The target is the putative nuclease HARBI1 from Sauria.

Target sequence: RRFRLHVWAENFRLGPATFDYLCGRLRAAIQRRDTNMRRAIPAEVRLAMTLWRLGACTEYRAVEQQFGVSRSTVCKILRDVCEAVVAILTPAYVAAPAGPRAAGFPAPPQLAGVLGALHIPIRAPNENAAGYFNRRGWHSLVLQAAVDARGCFWDVDVGCPGRQTDAQVLRASQLYQRVAGVQVPVYLLAGPSYPLLPWLMRPYRAGELTPAQRRFNEYAAAARTVVGVAFGRLRGRWRCLQKRNDTDVSFLPTLIAACSTLHNVCEMHGDVFQPRWMVEEEEEEEEPFEDGEGEEGAAAEIREALALTLRD

Starting minibinder sequence: MIDYDKYSFEELREAIEELKKRKDKKNQEYAIRFWELGLIASYYADKGTEEGLDVYDLFEEKLLK

A model of the two together, with the target as the first chain:
């Protein structure tokens, strides 16, 4: 007997209920009118083509030439639907939590999220290819994201060339600009490649650590798994993010933002993630940020105070 | 909105066979019908019934080859 398990999920990467929800939300932006000469491609079909291209693209690739839809039409539909997702859904689904407990992390206290960066593979651009060549030896765009305890993205910054360090991407980001010069009673956790700031806590460097500092590093490492898992689920559901992307570099940020938004829609709607989709986020581009003064001053005092409040 | 339950399995089989017979496959109406049938067939295959699996197998044999 043949096994056809999860055929819908293999093609569209989300369940029929989520599909119908997306159609309802996006219809006004993606529906087109019939002409006297032909029926317009309906919103449902436009969405299906898009999800297929984002998630399962290899299964239907030959159909374009055989079944009456040109490659240029599929590319335009993909762009139109991704733009609609970002315009309509991103504001609702990728939004900063109302306060620290809305991020869902357990005590102690003011943790608003975990910050991380993911390199999305691209084909070398015709211009400035060297600026996209990252430290692992391939061309990429950077997705920086802040993640809540559910694994949902609440801040995304996409488009920095892959040669940029985590600190450079952070300093160019809207997140950084929003918090510069404003003191808020929350912080983010990040890895060792980030600067230590009054609102951004990275682990203590290796060396002779006090028991409290060692506990902080263990706590931070445990909390940071959420961003690795979120990136793994993002790339696992939306396989276009795993492969070298032939899409024009000017459109890729919109495509990646749409995938991040759809990730959140699926997570918040309880749409099942198939375990076989998971991508392990290994790695470690672990060049620690070179601190001139980050280990003294207000940011360091805040980190030390946080470490002393952790129990056990 | 797609009404996945509006077709009997016999109607789905007939629709798949009729679409296979069309000679003008570079036609937008063909593409619309193909994707609509694919959505419906994929939905029923995932229910795991023998009839749903048979309909998806027919869709694949006639339209994806």
């Amino acid at each position: 007997r043949r096994f056809r398990l999860h055929v819908w999920a293999e093609n569209f990467r989300l369940g029929p209920a989520t599909f119908d929800y997306l159609c309802g939300r996006l219809r006004a932006a993606i529906q087109r009118r019939d002409t006297n000469m032909r029926r317009a491609i309906p919103a449902e079909v436009r969405l299906a083509m898009t999800l297929w291209r984002l998630g399962a693209c290899t299964e239907y690739r030959a159909v374009e030439q055989q079944f009456g839809v040109s490659r240029s039409t599929v590319c335009k539909i993909l762009r139109d639907v991704c733009e609609a997702v970002v315009a309509i859904l991103t504001p609702a689904y990728v939004a900063a939590p109302a306060g620290p407990r809305a991020a869902g992390f357990p005590a102690p206290p003011q943790l608003a999220g975990v910050l991380g960066a993911l390199h999305i593979p691209i084909r070398a651009p015709n211009e400035n290819a060297a600026g996209y060549f990252n430290r692992r030896g391939w061309h990429s765009l950077v997705l920086q994201a802040a993640v809540d305890a559910r694994g949902c993205f609440w801040d995304v910054d996409v488009g920095c060339p892959g040669r940029q360090t985590d600190a450079q991407v952070l300093r160019a980001s809207q997140l950084y600009q929003r918090v510069a010069g404003v003191q808020v009673p929350v912080y983010l956790l990040a890895g060792p490649s980030y600067p230590l700031l009054p609102w951004l806590m990275r682990p203590y460097r290796a060396g002779e650590l006090t028991p409290a500092q060692r506990r902080f590093n263990e706590y931070a490492a445990a909390a940071r798994t959420v961003v690795g898992v979120a990136f793994g689920r993002l790339r696992g559901r939306w396989r276009c993010l795993q492969k070298r992307n032939d899409t024009d570099v000017s459109f890729l940020p919109t495509l990646i933002a749409a995938c991040s938004t759809l990730h959140n829609v699926c997570e918040m709607h309880g749409d099942v993630f198939q375990p076989r989709w998971m991508v392990e986020e290994e790695e470690e581009e672990e060049e620690p940020f070179e601190d001139g003064e980050g280990e003294e001053g207000a940011a360091a005092e805040i980190r030390e105070a946080l470490a002393l409040t952790l129990r056990d | 909105m797609i009404d996945y339950d509006k077709y009997s399995f016999e109607e789905l089989r007939e629709a798949i066979e009729e679409l296979k017979k069309r000679k003008d496959k570079k036609n937008q109406e063909y593409a619309i019908r193909f994707w609509e049938l694919g959505l419906i067939a994929s939905y029923y295959a995932d229910k795991g019934t023998e009839e749903g699996l048979d309909v998806y197998d027919l869709f694949e044999e006639k339209l994806l080859k």

Every structure and change in binding described here is a computer prediction, not a measurement.

The first variant pairs A31I with W35F. The binder's A31 only grazes the target's F67, G68 and V69, while W35 rests against its V45, A48, M49 and W52. Computed against the starting design, the pair improves binding, and both substitutions are kept. I31 reaches the target's M49, and F35 adds F67 to the tryptophan's partners. The pair probably fits this hydrophobic patch better, though neither substitution can be credited alone.

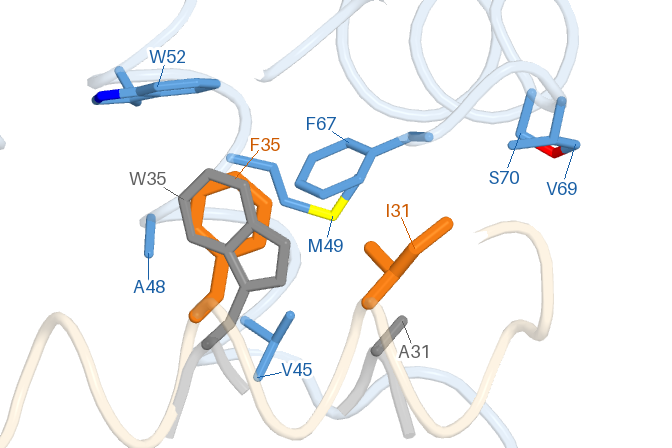
A31I and W35F, with old side chains in gray, new ones in orange and target residues, including V45, M49, W52 and F67, in blue. Only one of the repeated predictions is pictured each time, with dashes for its possible hydrogen bonds; a bond that most other predictions lack is treated as absent in the text.

Next come E36F and L39Y. E36 forms a salt bridge with the target's R39, and the binder's L39 sits among target residues W8, F12, F19 and A48. The predicted consequence for complex formation is a large loss. No reliable bound arrangement emerges, so contacts cannot explain it. Tyrosine may crowd the pocket, but E36F could also contribute.

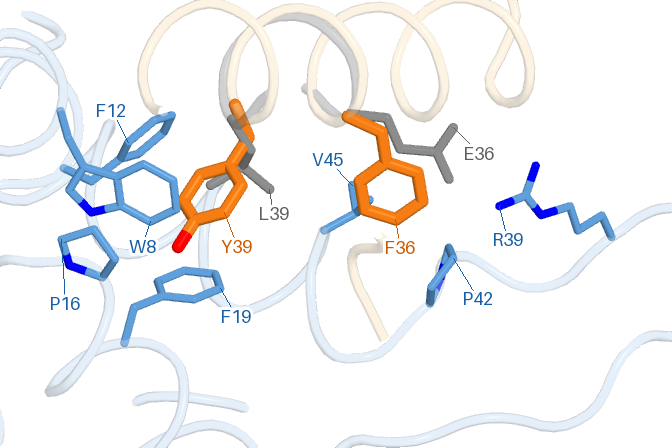
E36F and L39Y laid onto the earlier design's pose, near the target's W8, F12, F19 and R39.

K20H changes a first-helix residue with no lasting target contact, while G38F changes a second-helix glycine that just brushes the target's F12. In silico, affinity improves greatly over the best design so far, and both carry forward. H20 still has no steady partner, but F38 lies against the target's N11, F12 and W52. The ring plausibly fills space that glycine left empty, although this variant does not separate the two substitutions.

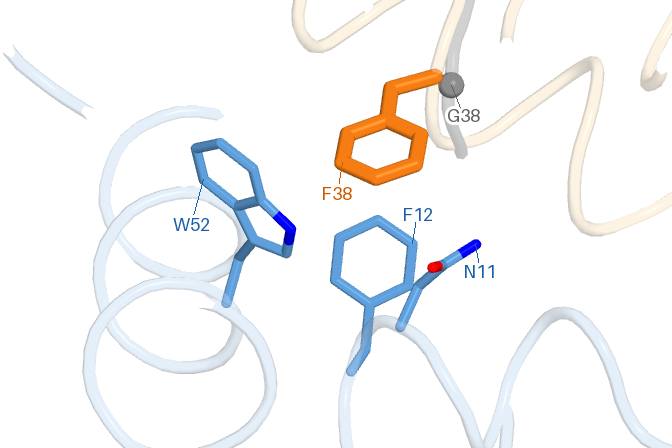
G38F beside the target's N11, F12 and W52.

E60Q alters a third-helix glutamate that makes a salt bridge with the target's R4. When you put it into the binder, predicted affinity holds, and the design keeps E60. Glutamine hydrogen bonds to the same arginine, suggesting that a neutral polar contact can stand in for the charged one.

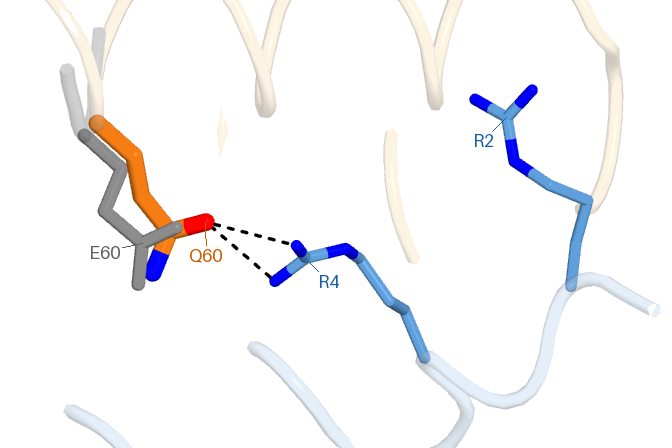
E60Q near the target's R2 and R4.

N27G replaces a binder loop residue that has no consistent partner on the target. The binder bearing it is predicted to engage more tightly than the best design so far, so G27 stays. Glycine has no steady contact either, but elsewhere I31 meets the target's I41, L64 meets its Y60, and E36 recovers a salt bridge to its R39 that had lapsed with K20H and G38F. A more flexible loop may help the neighboring helix settle.

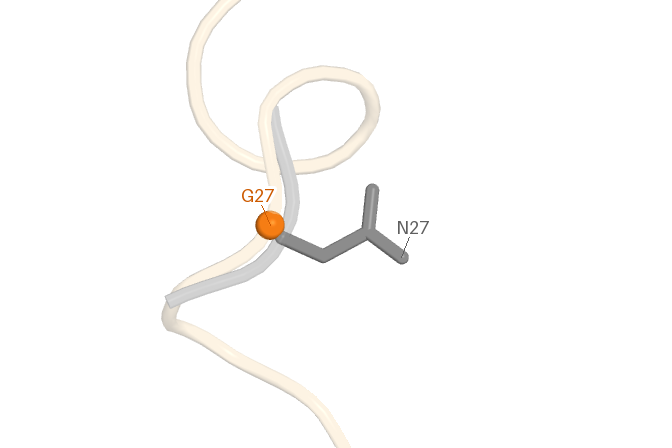
N27G, with no target residue close enough to show.

I32V and F38L shrink two second-helix side chains. I32 touches the target's R39, I41 and P42, and F38 its N11, F12 and W52. Against the best design so far, the computed effect on binding is negative. V32 loses the target's R39 and L38 loses its W52, so reduced packing at either site could be responsible.

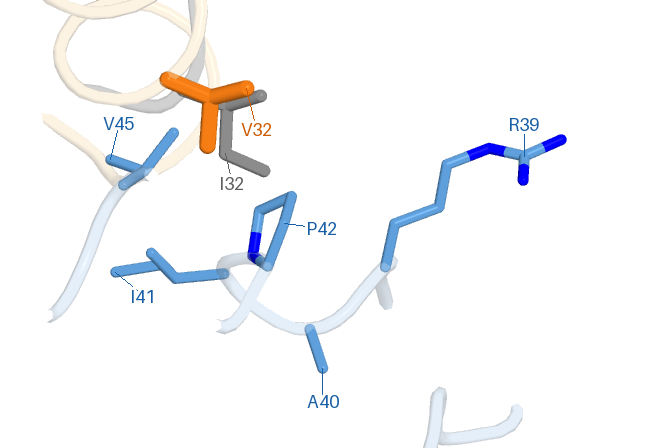
I32V beside the target's R39, I41 and P42.

D46I replaces an aspartate that hydrogen bonds to the target's backbone at H6, V7 and W8. The modelled result is a loss in binding. Isoleucine leans on the target's W8, but its side chain cannot accept hydrogen bonds, which likely costs more than the packing returns.

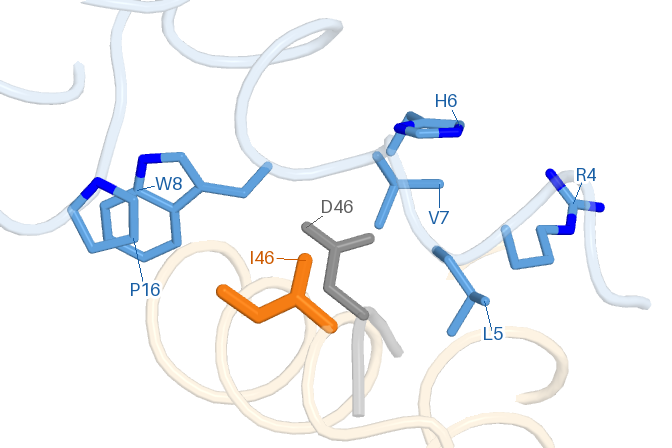
D46I near the target's H6, V7 and W8.

F38L now appears alone, replacing the ring that contacts the target's N11, F12 and W52. Computed affinity declines relative to the best design so far. Leucine keeps N11 and F12 but again misses W52. Being hydrophobic seems insufficient here without the reach of the aromatic ring.

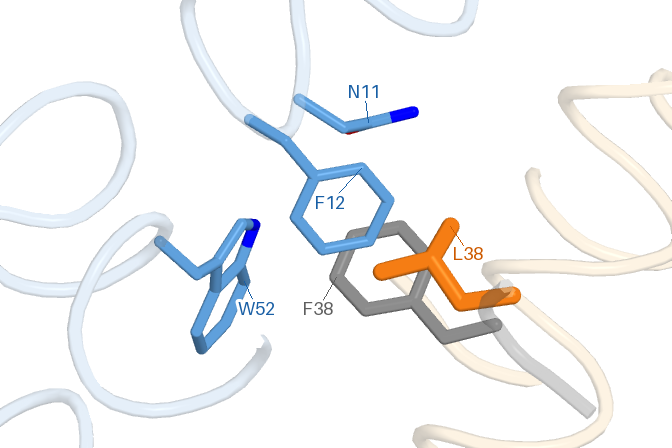
F38L with the target's N11, F12 and W52.

D46E lengthens the aspartate bonded to the target's H6, V7 and W8 backbone, and L63F enlarges a leucine that skims its V63. With both in the binder, predicted affinity falls sharply. E46 keeps the hydrogen bonds to V7 and W8 but loses the one to H6, while F63 remains peripheral. The longer acid may fit this backbone poorly, though L63F cannot be cleared.

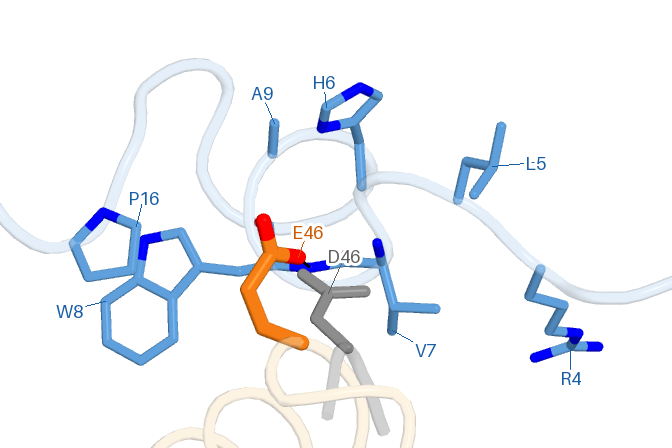
D46E alongside the target's H6, V7 and W8.

Another variant combines I32V, at the contact with the target's R39, I41 and P42, with L39M, in the pocket formed by its W8, F12, F19 and A48. This binder is expected to engage about as tightly as the best design so far, and neither substitution is adopted. V32 again loses the target's R39, while M39 keeps leucine's partners and adds the target's E44 and V45. Both changes may be harmless, or they may offset each other.

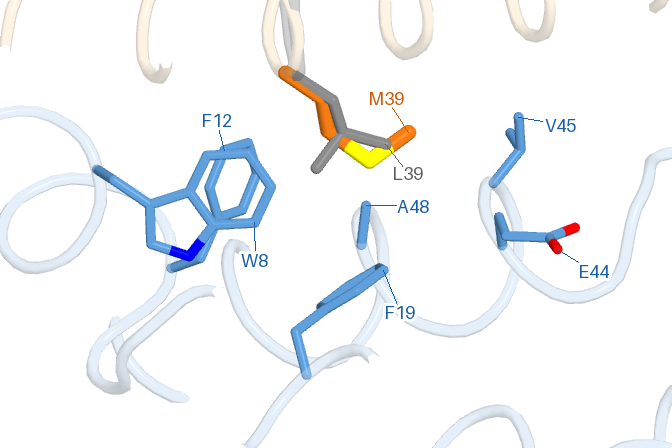
L39M among the target's W8, F12, F19, E44, V45 and A48.

F34L changes a ring lying against the target's F67, and K65A trims the binder's terminal lysine, which hardly meets the target's A62. The computed comparison with the best design so far shows weaker binding. L34 still touches F67, and A65 has no stable contact. Losing an aromatic pairing is a reasonable guess, but the contacts do not settle it.

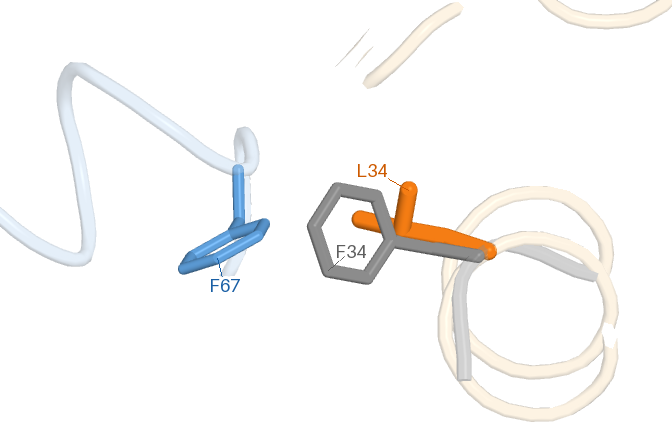
F34L next to the target's F67.

L39S and E50Q come together. L39 occupies the target's W8, F12, F19 and A48 pocket, and E50 rests against its R1. The prediction for complex formation is a large loss. Of those pocket residues, serine retains only W8, and Q50 scarcely reaches R1. Leaving a hydrophobic pocket mostly empty seems the likelier cause.

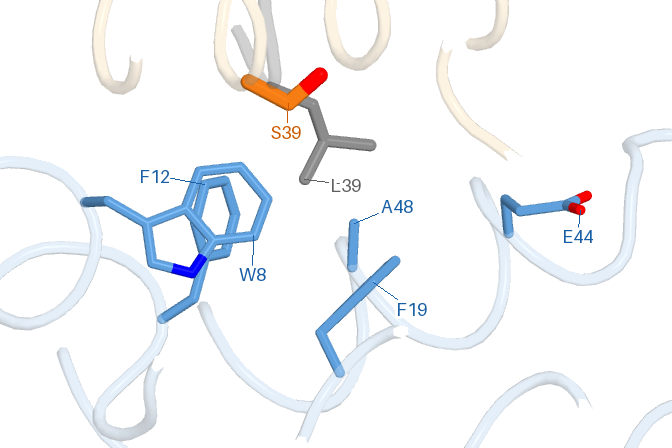
L39S near the target's W8, F12, F19 and A48.

E60D shortens the glutamate paired with the target's R4. In silico, affinity drops below that of the best design so far. The salt bridge survives, so the contacts offer no clear explanation. Since glutamine is tolerated here, side-chain length may matter more than charge.

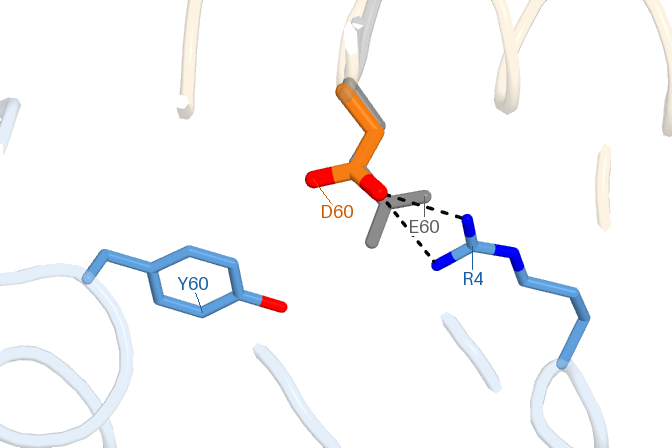
The binder's E60D with the target's R4 and Y60.

E50Q, on its own, removes the charge from the residue touching the target's R1. With it in place, predicted affinity is about unchanged, and E50 is retained. Q50 makes only glancing contact with R1, so that interaction appears dispensable. This points to L39S as the main source of the earlier pair's loss.

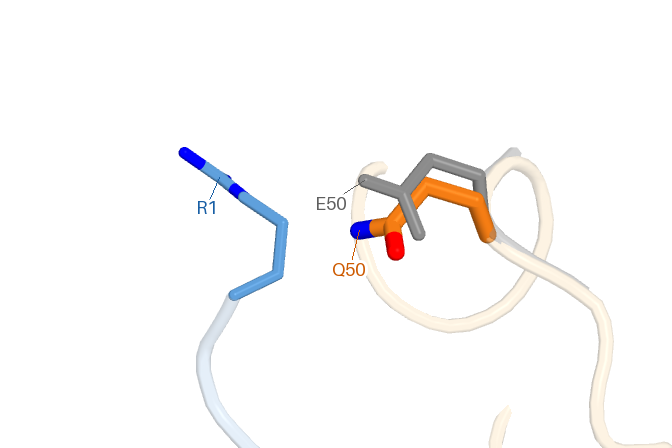
E50Q beside the target's R1.

F38L returns with E50D, changing the residues that meet the target's N11, F12 and W52 and its R1, respectively. This binder is predicted to hold the target less tightly than the best design so far. L38 once more misses W52, and D50 nearly loses R1. F38L alone gives a similar decline, so it is probably enough to explain this one.

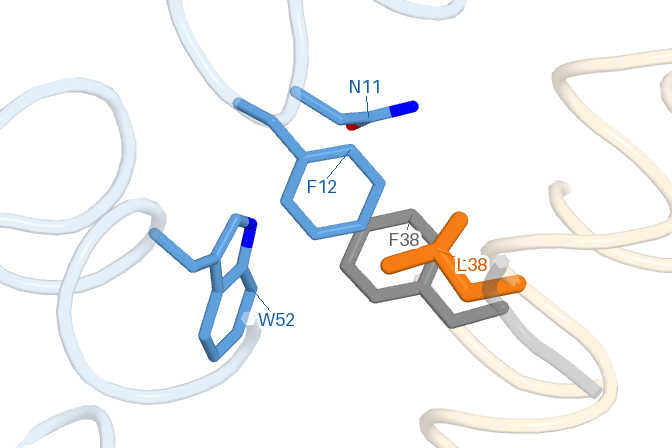
F38L, from the variant with E50D, near the target's N11, F12 and W52.

The best design overall carries K20H, N27G, A31I, W35F and G38F. Its predicted binding is far better than the starting design's, and its interface is modelled with confidence.

Final sequence: MIDYDKYSFEELREAIEELHKRKDKKGQEYIIRFFELFLIASYYADKGTEEGLDVYDLFEEKLLK

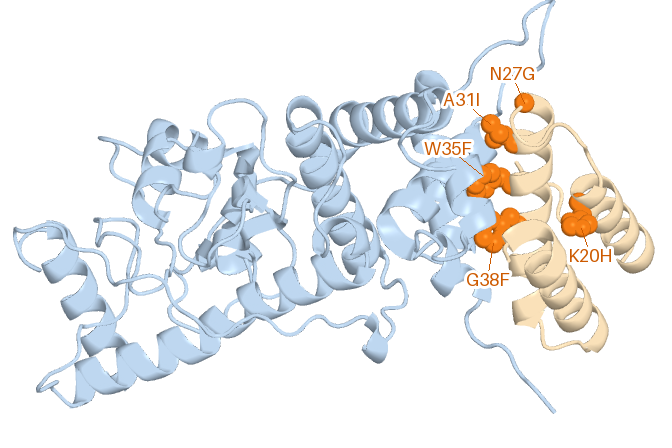
The final complex, with the target in pale blue, the binder in pale orange and side chains that differ from the start as orange spheres.

For this target, the predictions favor a hydrophobic face on the binder's second helix. I31 and F35 cover the target's I41, V45, A48, M49, W52 and F67 between them, and F34 also meets F67. Position 38 does best with an aromatic ring that reaches the target's W52. Position 39 suits leucine, or apparently methionine, in the pocket by the target's W8, F12 and F19. Just before this helix, glycine is preferred to asparagine at 27.

Around that core, the predictions favor polar side chains of suitable length: aspartate at 46 for the target's H6 to W8 backbone, and glutamate or glutamine at 60 for its R4. Charge at binder position 50 seems optional. The clearest things to avoid are leucine at 38, isoleucine at 46 and aspartate at 60. Serine at 39 is strongly implicated too, while tyrosine at 39, glutamate at 46 and leucine at 34 are suspect only from paired substitutions.